Mutating a nanobody against a DUF6894 domain protein

The nanobody covers a surface of the target, a DUF6894 domain-containing protein from Hyphomicrobiales, where a helix, a loop and neighboring strands meet. Acidic side chains lie beside nonpolar ones, and the loop offers backbone groups for hydrogen bonding. Every structure and binding outcome here comes from computational prediction, not measurement.

Target: MARYFFDVIDGETRIDTVGTECGSPEEARAEAIVTAGEMVRDALRHFRESSEWQMIVRDEERRPFLNLRFSAEPALP

Starting nanobody: DVQLVESGGGLVQPGGSLRLSCAASESISSFLSIAWYRQGPGEQRELVAVIRVTGKINYADSVKGRFTISRDNAKNMVYLLMSNLRPEDTAVYYCNRDDQEPWGQGTQVTVSS

Predicted structure:
Amino acid sequence: MARYFFDVIDGETRIDTVGTECGSPEEARAEAIVTAGEMVRDALRHFRESSEWQMIVRDEERRPFLNLRFSAEPALP
Amino acid sequence: DVQLVESGGGLVQPGGSLRLSCAASESISSFLSIAWYRQGPGEQRELVAVIRVTGKINYADSVKGRFTISRDNAKNMVYLLMSNLRPEDTAVYYCNRDDQEPWGQGTQVTVSS
Repeated sequence: MARYFFDVIDGETRIDTVGTECGSPEEARAEAIVTAGEMVRDALRHFRESSEWQMIVRDEERRPFLNLRFSAEPALP
Repeated sequence: DVQLVESGGGLVQPGGSLRLSCAASESISSFLSIAWYRQGPGEQRELVAVIRVTGKINYADSVKGRFTISRDNAKNMVYLLMSNLRPEDTAVYYCNRDDQEPWGQGTQVTVSS
């Protein structure tokens, strides 16, 4: 078991001070994807401006291990 | 501006129970976590319980087995059910998102005979 931290960047940086325990890096990746999906689905104001939403997954030493990005861009007219 | 308003505190005898409520002005699913903190007289604020957006829950060791955090996403409410209360649980309890300003006024819980 190791603890992973899911920092969010959506116009400002929000540090995950609690973290979550996962049994493997594969579990941490899956947990991060589910977490990001829940937050992006409900974070309407974060996409109002065609902006980007990011999550940086860090290990117990705060080293980045995974970066997730979600964005919305206008399509060609 | 997100507003989180705590309520449900009061005076209770040792061994008693209380349910605290946290009402959010915005969808609680947009935050990484919502947590209950407490601050006793002359003490630093400490984390009591946290519920992450996925539903994962963590408790401080001092309250594990006695306190239960829960949420109702449809009502934008987070709750803390406190059971088997002890005098050392006396504190102002705060609900906060992602450990960030601003903090609410809190709700006082006093456990005494």

Numbering runs sequentially along each chain and follows no antibody scheme, and all mutations are in the binder. At the start, CDR1 reaches the target's F6, D16, M39 and D42, while CDR2 spans its loop near V18 and its helix at E31, V34, T35 and E38. CDR3 lies near target R14. Each variant is made from, and compared with, the current lead, meaning the best design so far.

1. S29V+S30G+T54V alters two CDR1 serines that contact target D42, and a CDR2 threonine that hydrogen-bonds to target E31 and rests on V34 and T35. Predicted affinity falls. No reliable pose emerges, so the missing hydroxyl near target E31 is only one possible cause.

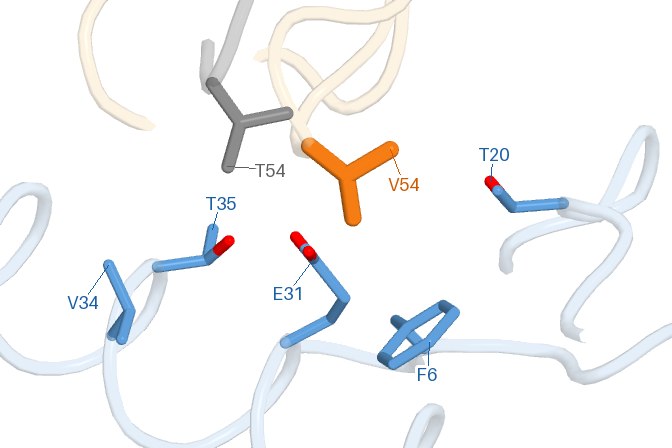
T54V near target E31, V34 and T35, with the old side chain in gray, the new one in orange and the target in blue. Here and below, any dashes link polar atoms that lie close in one sampled model; the text counts only contacts that most of the models share.

2. S27T+S30G+K56S replaces both serines that hydrogen-bond to target D42, plus a lysine grazing target T20, E21 and E31. The combination is computed to be unfavorable. Its placement is uncertain, though glycine at 30, shared with variant 1, may loosen CDR1.

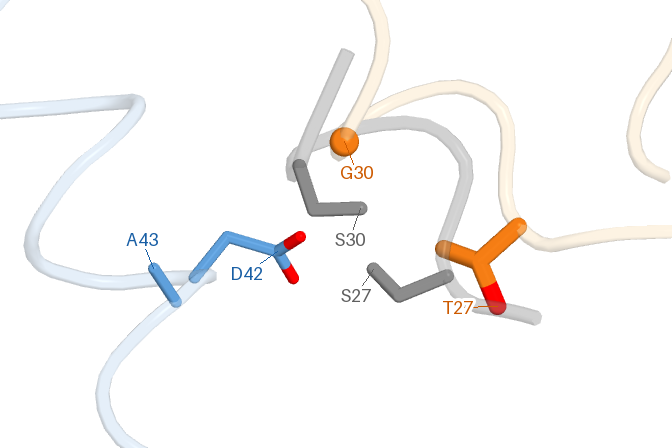
S30G and S27T beside target D42 and A43.

3. F31G+D98E changes two lightly engaged residues: F31 brushes target R14 and M39, and D98 brushes target R14 and I15. The modelled interface deteriorates, leaving no convincing pose. Such faint contacts explain little, but the ring may help shape CDR1.

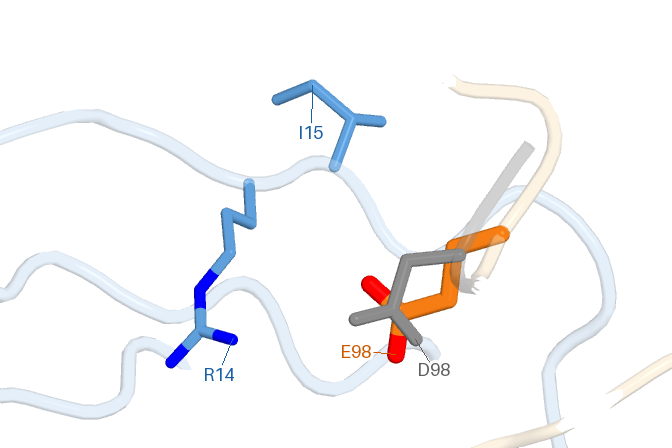
D98E near target R14 and I15, with the variant laid onto the earlier design's pose.

4. S27Y+L32W puts large aromatics in place of a serine bonded to target D42 and a leucine nestled against target F6, D16 and M39. Predicted binding weakens, and the nanobody cannot be placed reliably. Either ring could be too bulky for its site.

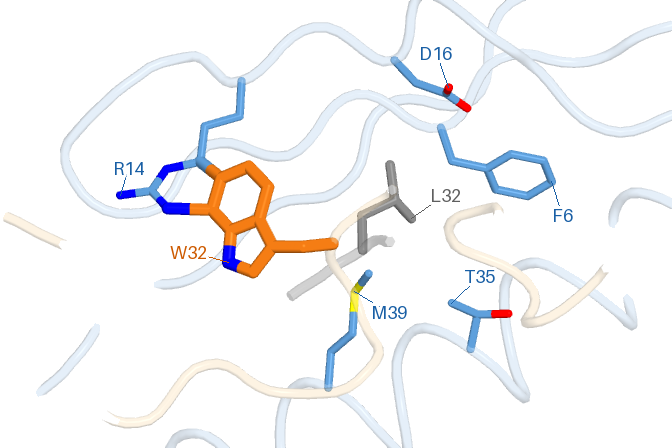
L32W among target F6, D16 and M39.

5. S30H+R52E+D99S changes S30, whose backbone bonds to target D42, R52, which forms a salt bridge with target D16, and D99, which skims target T17. Predicted affinity rises sharply, and this becomes the current lead. The pose shifts: H30 meets target H46 and makes a backbone hydrogen bond with R14, while E52 pairs with target R3 and bonds to T20. The reversed charge seems to be accommodated by finding a new partner, but no single mutation can be credited.

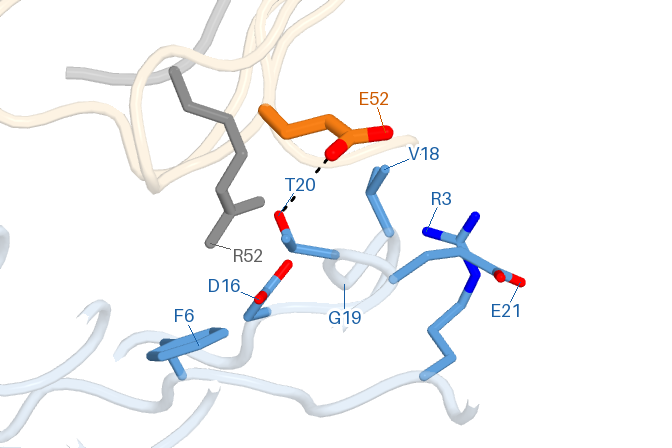
R52E with target R3, D16 and T20.

6. H30S+E52R+Q100R reverts the histidine at target R14 and H46 and the glutamate at target R3, and replaces a glutamine just reaching target I15. The modelled interface deteriorates greatly. In another pose shift, S30 returns to target D42 and R52 to target D16, while R100 lies against target R14. Losing the histidine is a plausible cost, as is bringing two arginines together.

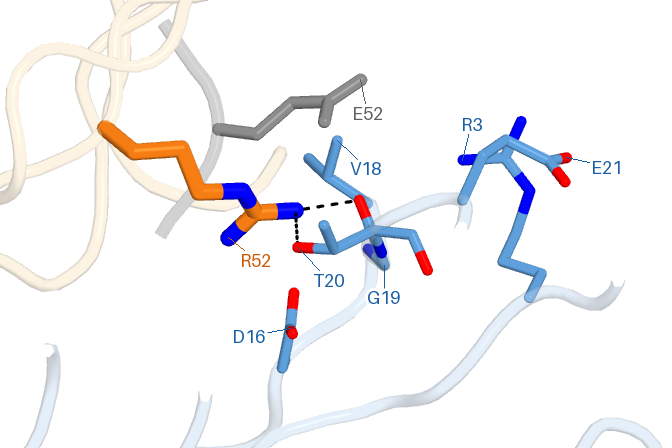
E52R with target R3, D16, G19 and T20.

7. L32Y+T54A+D98G affects L32, now against target V8, R14, I15 and D16, along with T54, bonded to target T20, and D98, which has a backbone bond to target T17. The set is computed to be strongly unfavorable and yields no dependable pose. Crowding at 32, a lost hydroxyl and a floppier CDR3 could each contribute.

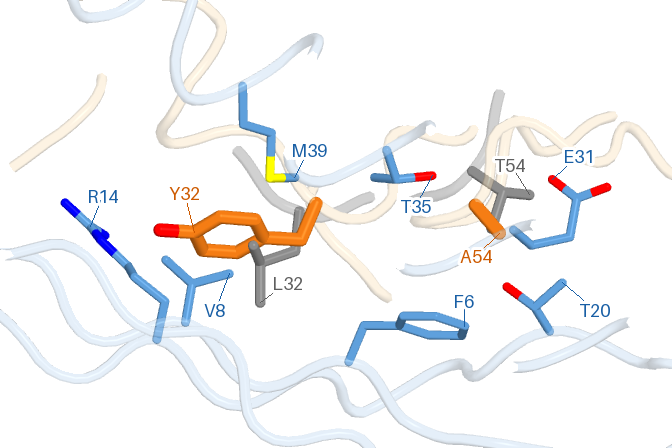
L32Y and T54A near target F6, V8, R14 and T20.

8. E52R+T54S+S99D exchanges the glutamate paired with target R3, trims the threonine on target F6 and T20, and restores aspartate near target T17 and V18. The modelled interface improves, giving a new current lead that differs from the start only by S30H+T54S. As the pose shifts, R52 regains target D16 and bonds to the G19 backbone, S54 bonds to target E31, and H30 bonds to target D42. L32 returns to target F6 and M39. Histidine at 30, serine at 54 or both apparently make the original arginine arrangement work better.

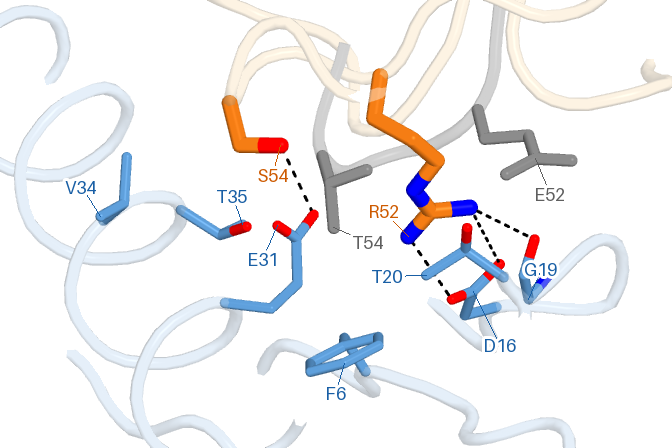
E52R and T54S with target D16, G19, E31 and V34.

9. L32F+S54M enlarges the leucine among target F6, V8, D16 and M39 and the serine bonded to target E31. Predicted affinity falls steeply, with no trustworthy pose. Methionine cannot replace the hydroxyl's hydrogen bond, and phenylalanine may not fit the leucine's niche.

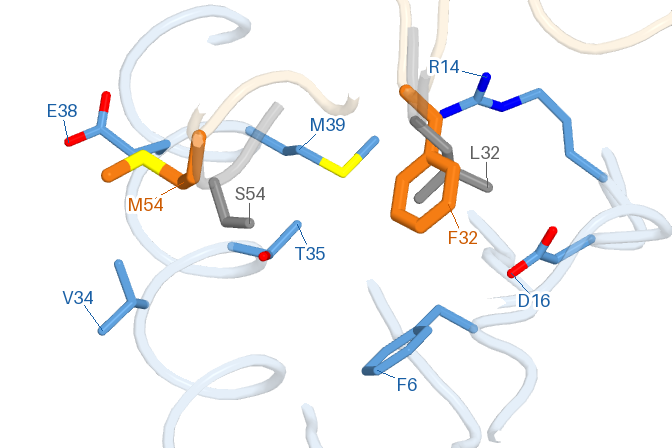
L32F and S54M near target F6, D16, V34 and M39.

10. S27I+S54Q replaces the serines that hydrogen-bond to target D42 and E31, respectively. The pair is computed to be highly unfavorable. I27 makes no lasting contact, Q54 still bonds to target E31, and R52 loses its bond to target G19. The missing bond at 27 may matter, or the longer glutamine may displace CDR2.

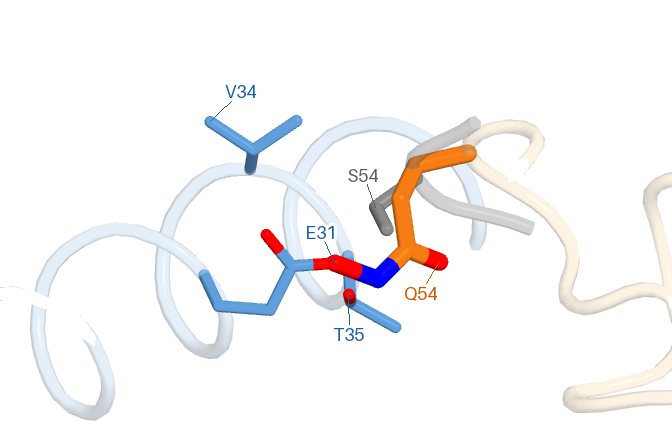
S54Q beside target E31, V34 and T35.

11. F31W+V53S+K56R involves F31 at the edge of target M39, V53 on target T35 and M39, and K56, which lies along target T20 and E31 and bonds to the E21 backbone. The modelled interface deteriorates severely. The pose is unresolved, but serine would plausibly cover the helix less well than nonpolar valine.

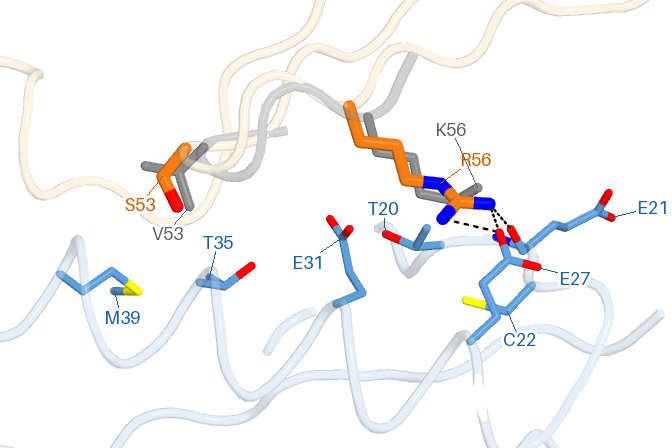
K56R and V53S near target T20, E21, E31, T35 and M39.

12. S29G+F31L+D99G removes a side chain resting on target D42 and alters faint contacts with target M39, T17 and V18. There is a large fall in predicted affinity. G29 only grazes the helix, and R52 gains a salt bridge to target E31 while leaving G19. Added loop flexibility might explain this change away from the mutated sites.

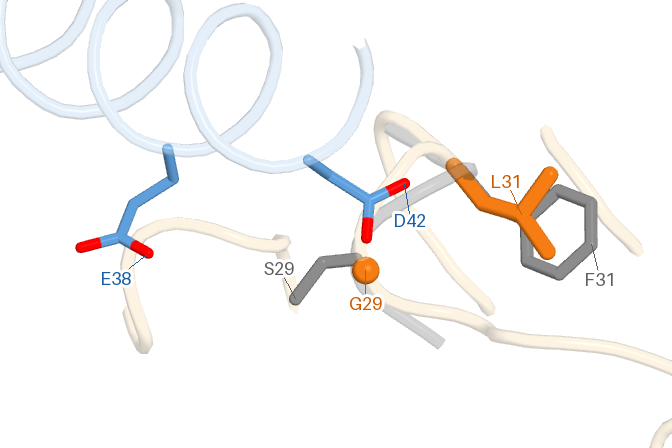
S29G and F31L with target E38 and D42.

13. L32I+R52I+K56R changes the leucine on target F6 and M39, the arginine paired with target D16, and the lysine bonded to target E21. This is computed to be very unfavorable, and no clear binding mode appears. Isoleucine at 52 can form neither a salt bridge nor a side-chain hydrogen bond, which is probably part of the cost.

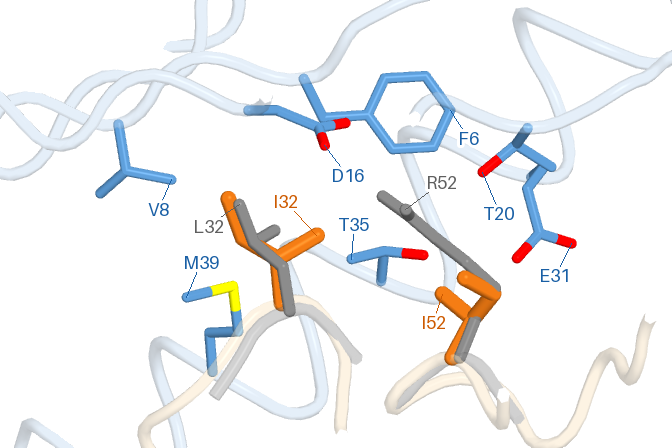
L32I and R52I among target F6, D16, T20 and M39.

14. I34M+Q100R mutates a CDR1 residue and a CDR3 residue, neither in consistent contact with the target. Predicted affinity rises, and both mutations join the current lead. R100 hydrogen-bonds to the backbone of target I15, whereas M34 still makes no steady contact. The new bond is the more visible explanation, but M34 could act indirectly, and Q100R also appears in unfavorable variant 6, so context may matter.

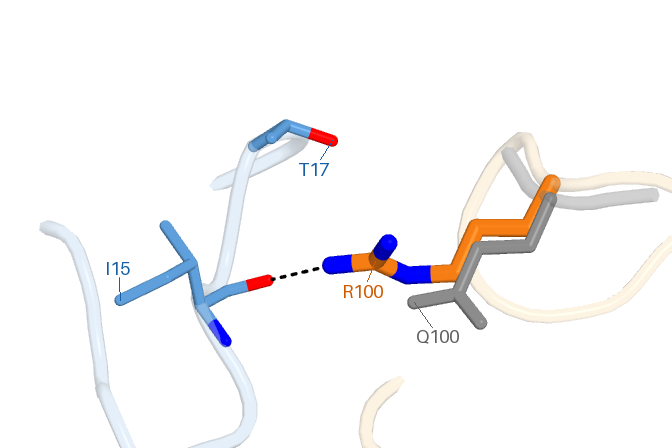
Q100R beside target I15 and T17.

15. S29I+S54E+N58H changes S29 on target D42, S54 at target E31 and V34, and N58, which now has no stable partner. The modelled interface deteriorates markedly, without a credible pose. Repulsion between the new glutamate and target E31 is a reasonable suspect.

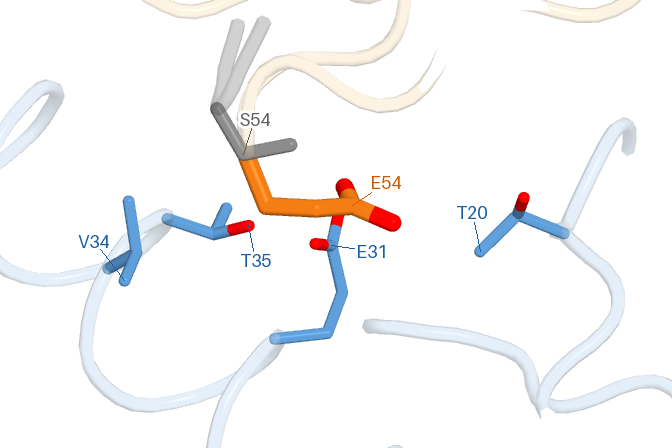
S54E near target E31, V34 and T35, with the variant laid onto the earlier design's pose.

16. F31G+N58F+D98G replaces the unengaged N58 and two residues in light contact, F31 with target M39 and D98 with target T17 and V18. Predicted binding is much weaker. The new residues add little contact, while R52 trades target D16 and G19 for a salt bridge with E31. The original residues may help hold the loops in position.

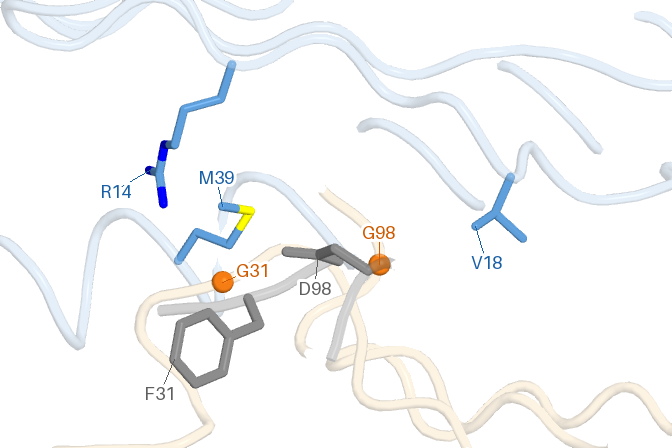
D98G and F31G with target R14, V18 and M39.

17. S27G+L32K+S33A alters the serine bonded to target D42, the leucine against target F6, D16 and M39, and a serine skimming target V18. The result is computed to be strongly unfavorable, and its orientation is uncertain. Lysine's charge probably suits the partly nonpolar niche poorly, despite nearby target D16, and glycine has no hydroxyl to offer.

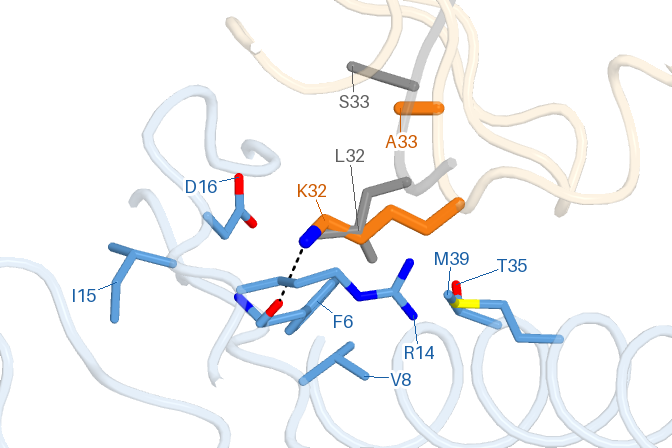
L32K and S33A near target F6, D16 and M39.

18. R52N+R100K replaces two arginines, one engaging target D16, G19 and T20, the other the backbone of target I15. Predicted affinity falls a long way. K100 keeps the backbone bond, but N52 makes only a hydrogen bond to target T20. That points to lost charge and reach at 52, although the mutations are not tested separately.

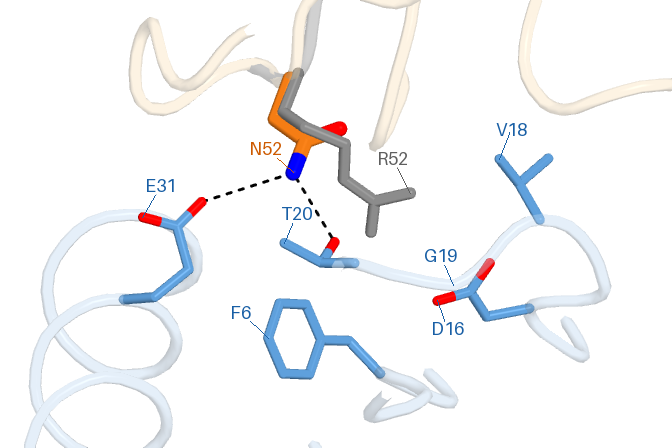
R52N with target D16, G19 and T20.

19. F31I+S33T+R52H changes two residues that brush target M39 and V18, plus the arginine paired with target D16. The modelled interface deteriorates substantially. T33 settles against target V18, and H52 lies along the target loop and hydrogen-bonds to D16, but the salt bridge is gone. S27 also loses target D42, and L32 loses target F6 and M39, suggesting that the new packing cannot make up for these losses.

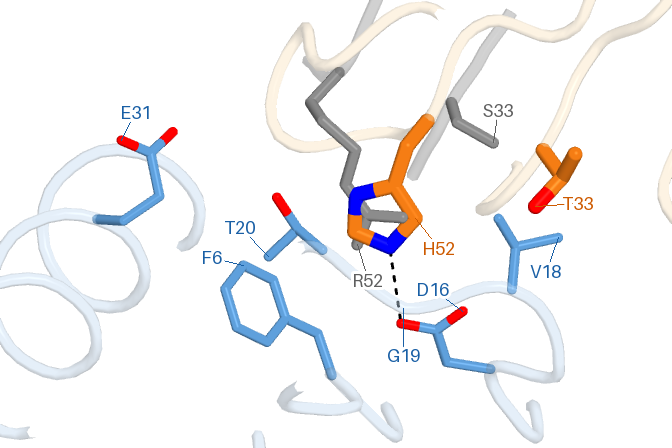
R52H and S33T with target D16, V18, G19 and T20.

The best design overall is variant 14, which carries S30H+I34M+T54S+Q100R. Its interface is modelled with confidence, and its predicted binding is far better than the starting nanobody's.

Final nanobody: DVQLVESGGGLVQPGGSLRLSCAASESISHFLSMAWYRQGPGEQRELVAVIRVSGKINYADSVKGRFTISRDNAKNMVYLLMSNLRPEDTAVYYCNRDDREPWGQGTQVTVSS

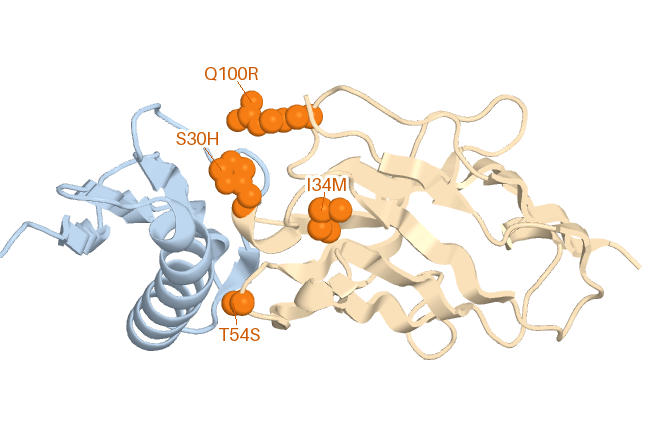
The final complex, with the target in pale blue, the binder in pale orange and side chains that differ from the start as orange spheres.

For this target, the predictions favor modestly sized nonpolar side chains surrounded by hydrogen-bond donors. In CDR1, that means serines at 27 and 29 against target D42, histidine at 30, which bonds to target R14 in the final model, and leucine at 32 on target F6 and M39. In CDR2, they favor arginine at 52 for target D16 and G19, valine at 53 on the helix, a small hydroxyl side chain at 54 for target E31, and lysine at 56 reaching the target's E21 backbone. Arginine at 100 adds a CDR3 bond to the target's I15 backbone.

The predictions argue against aromatic or charged residues at 32, long or acidic ones at 54, and new glycines in the loops. Neutral replacements at 52 also fare poorly, and glutamate there is part of a gain only in a shifted pose that reaches target R3. Because every variant combines mutations, these preferences for single positions remain inferences.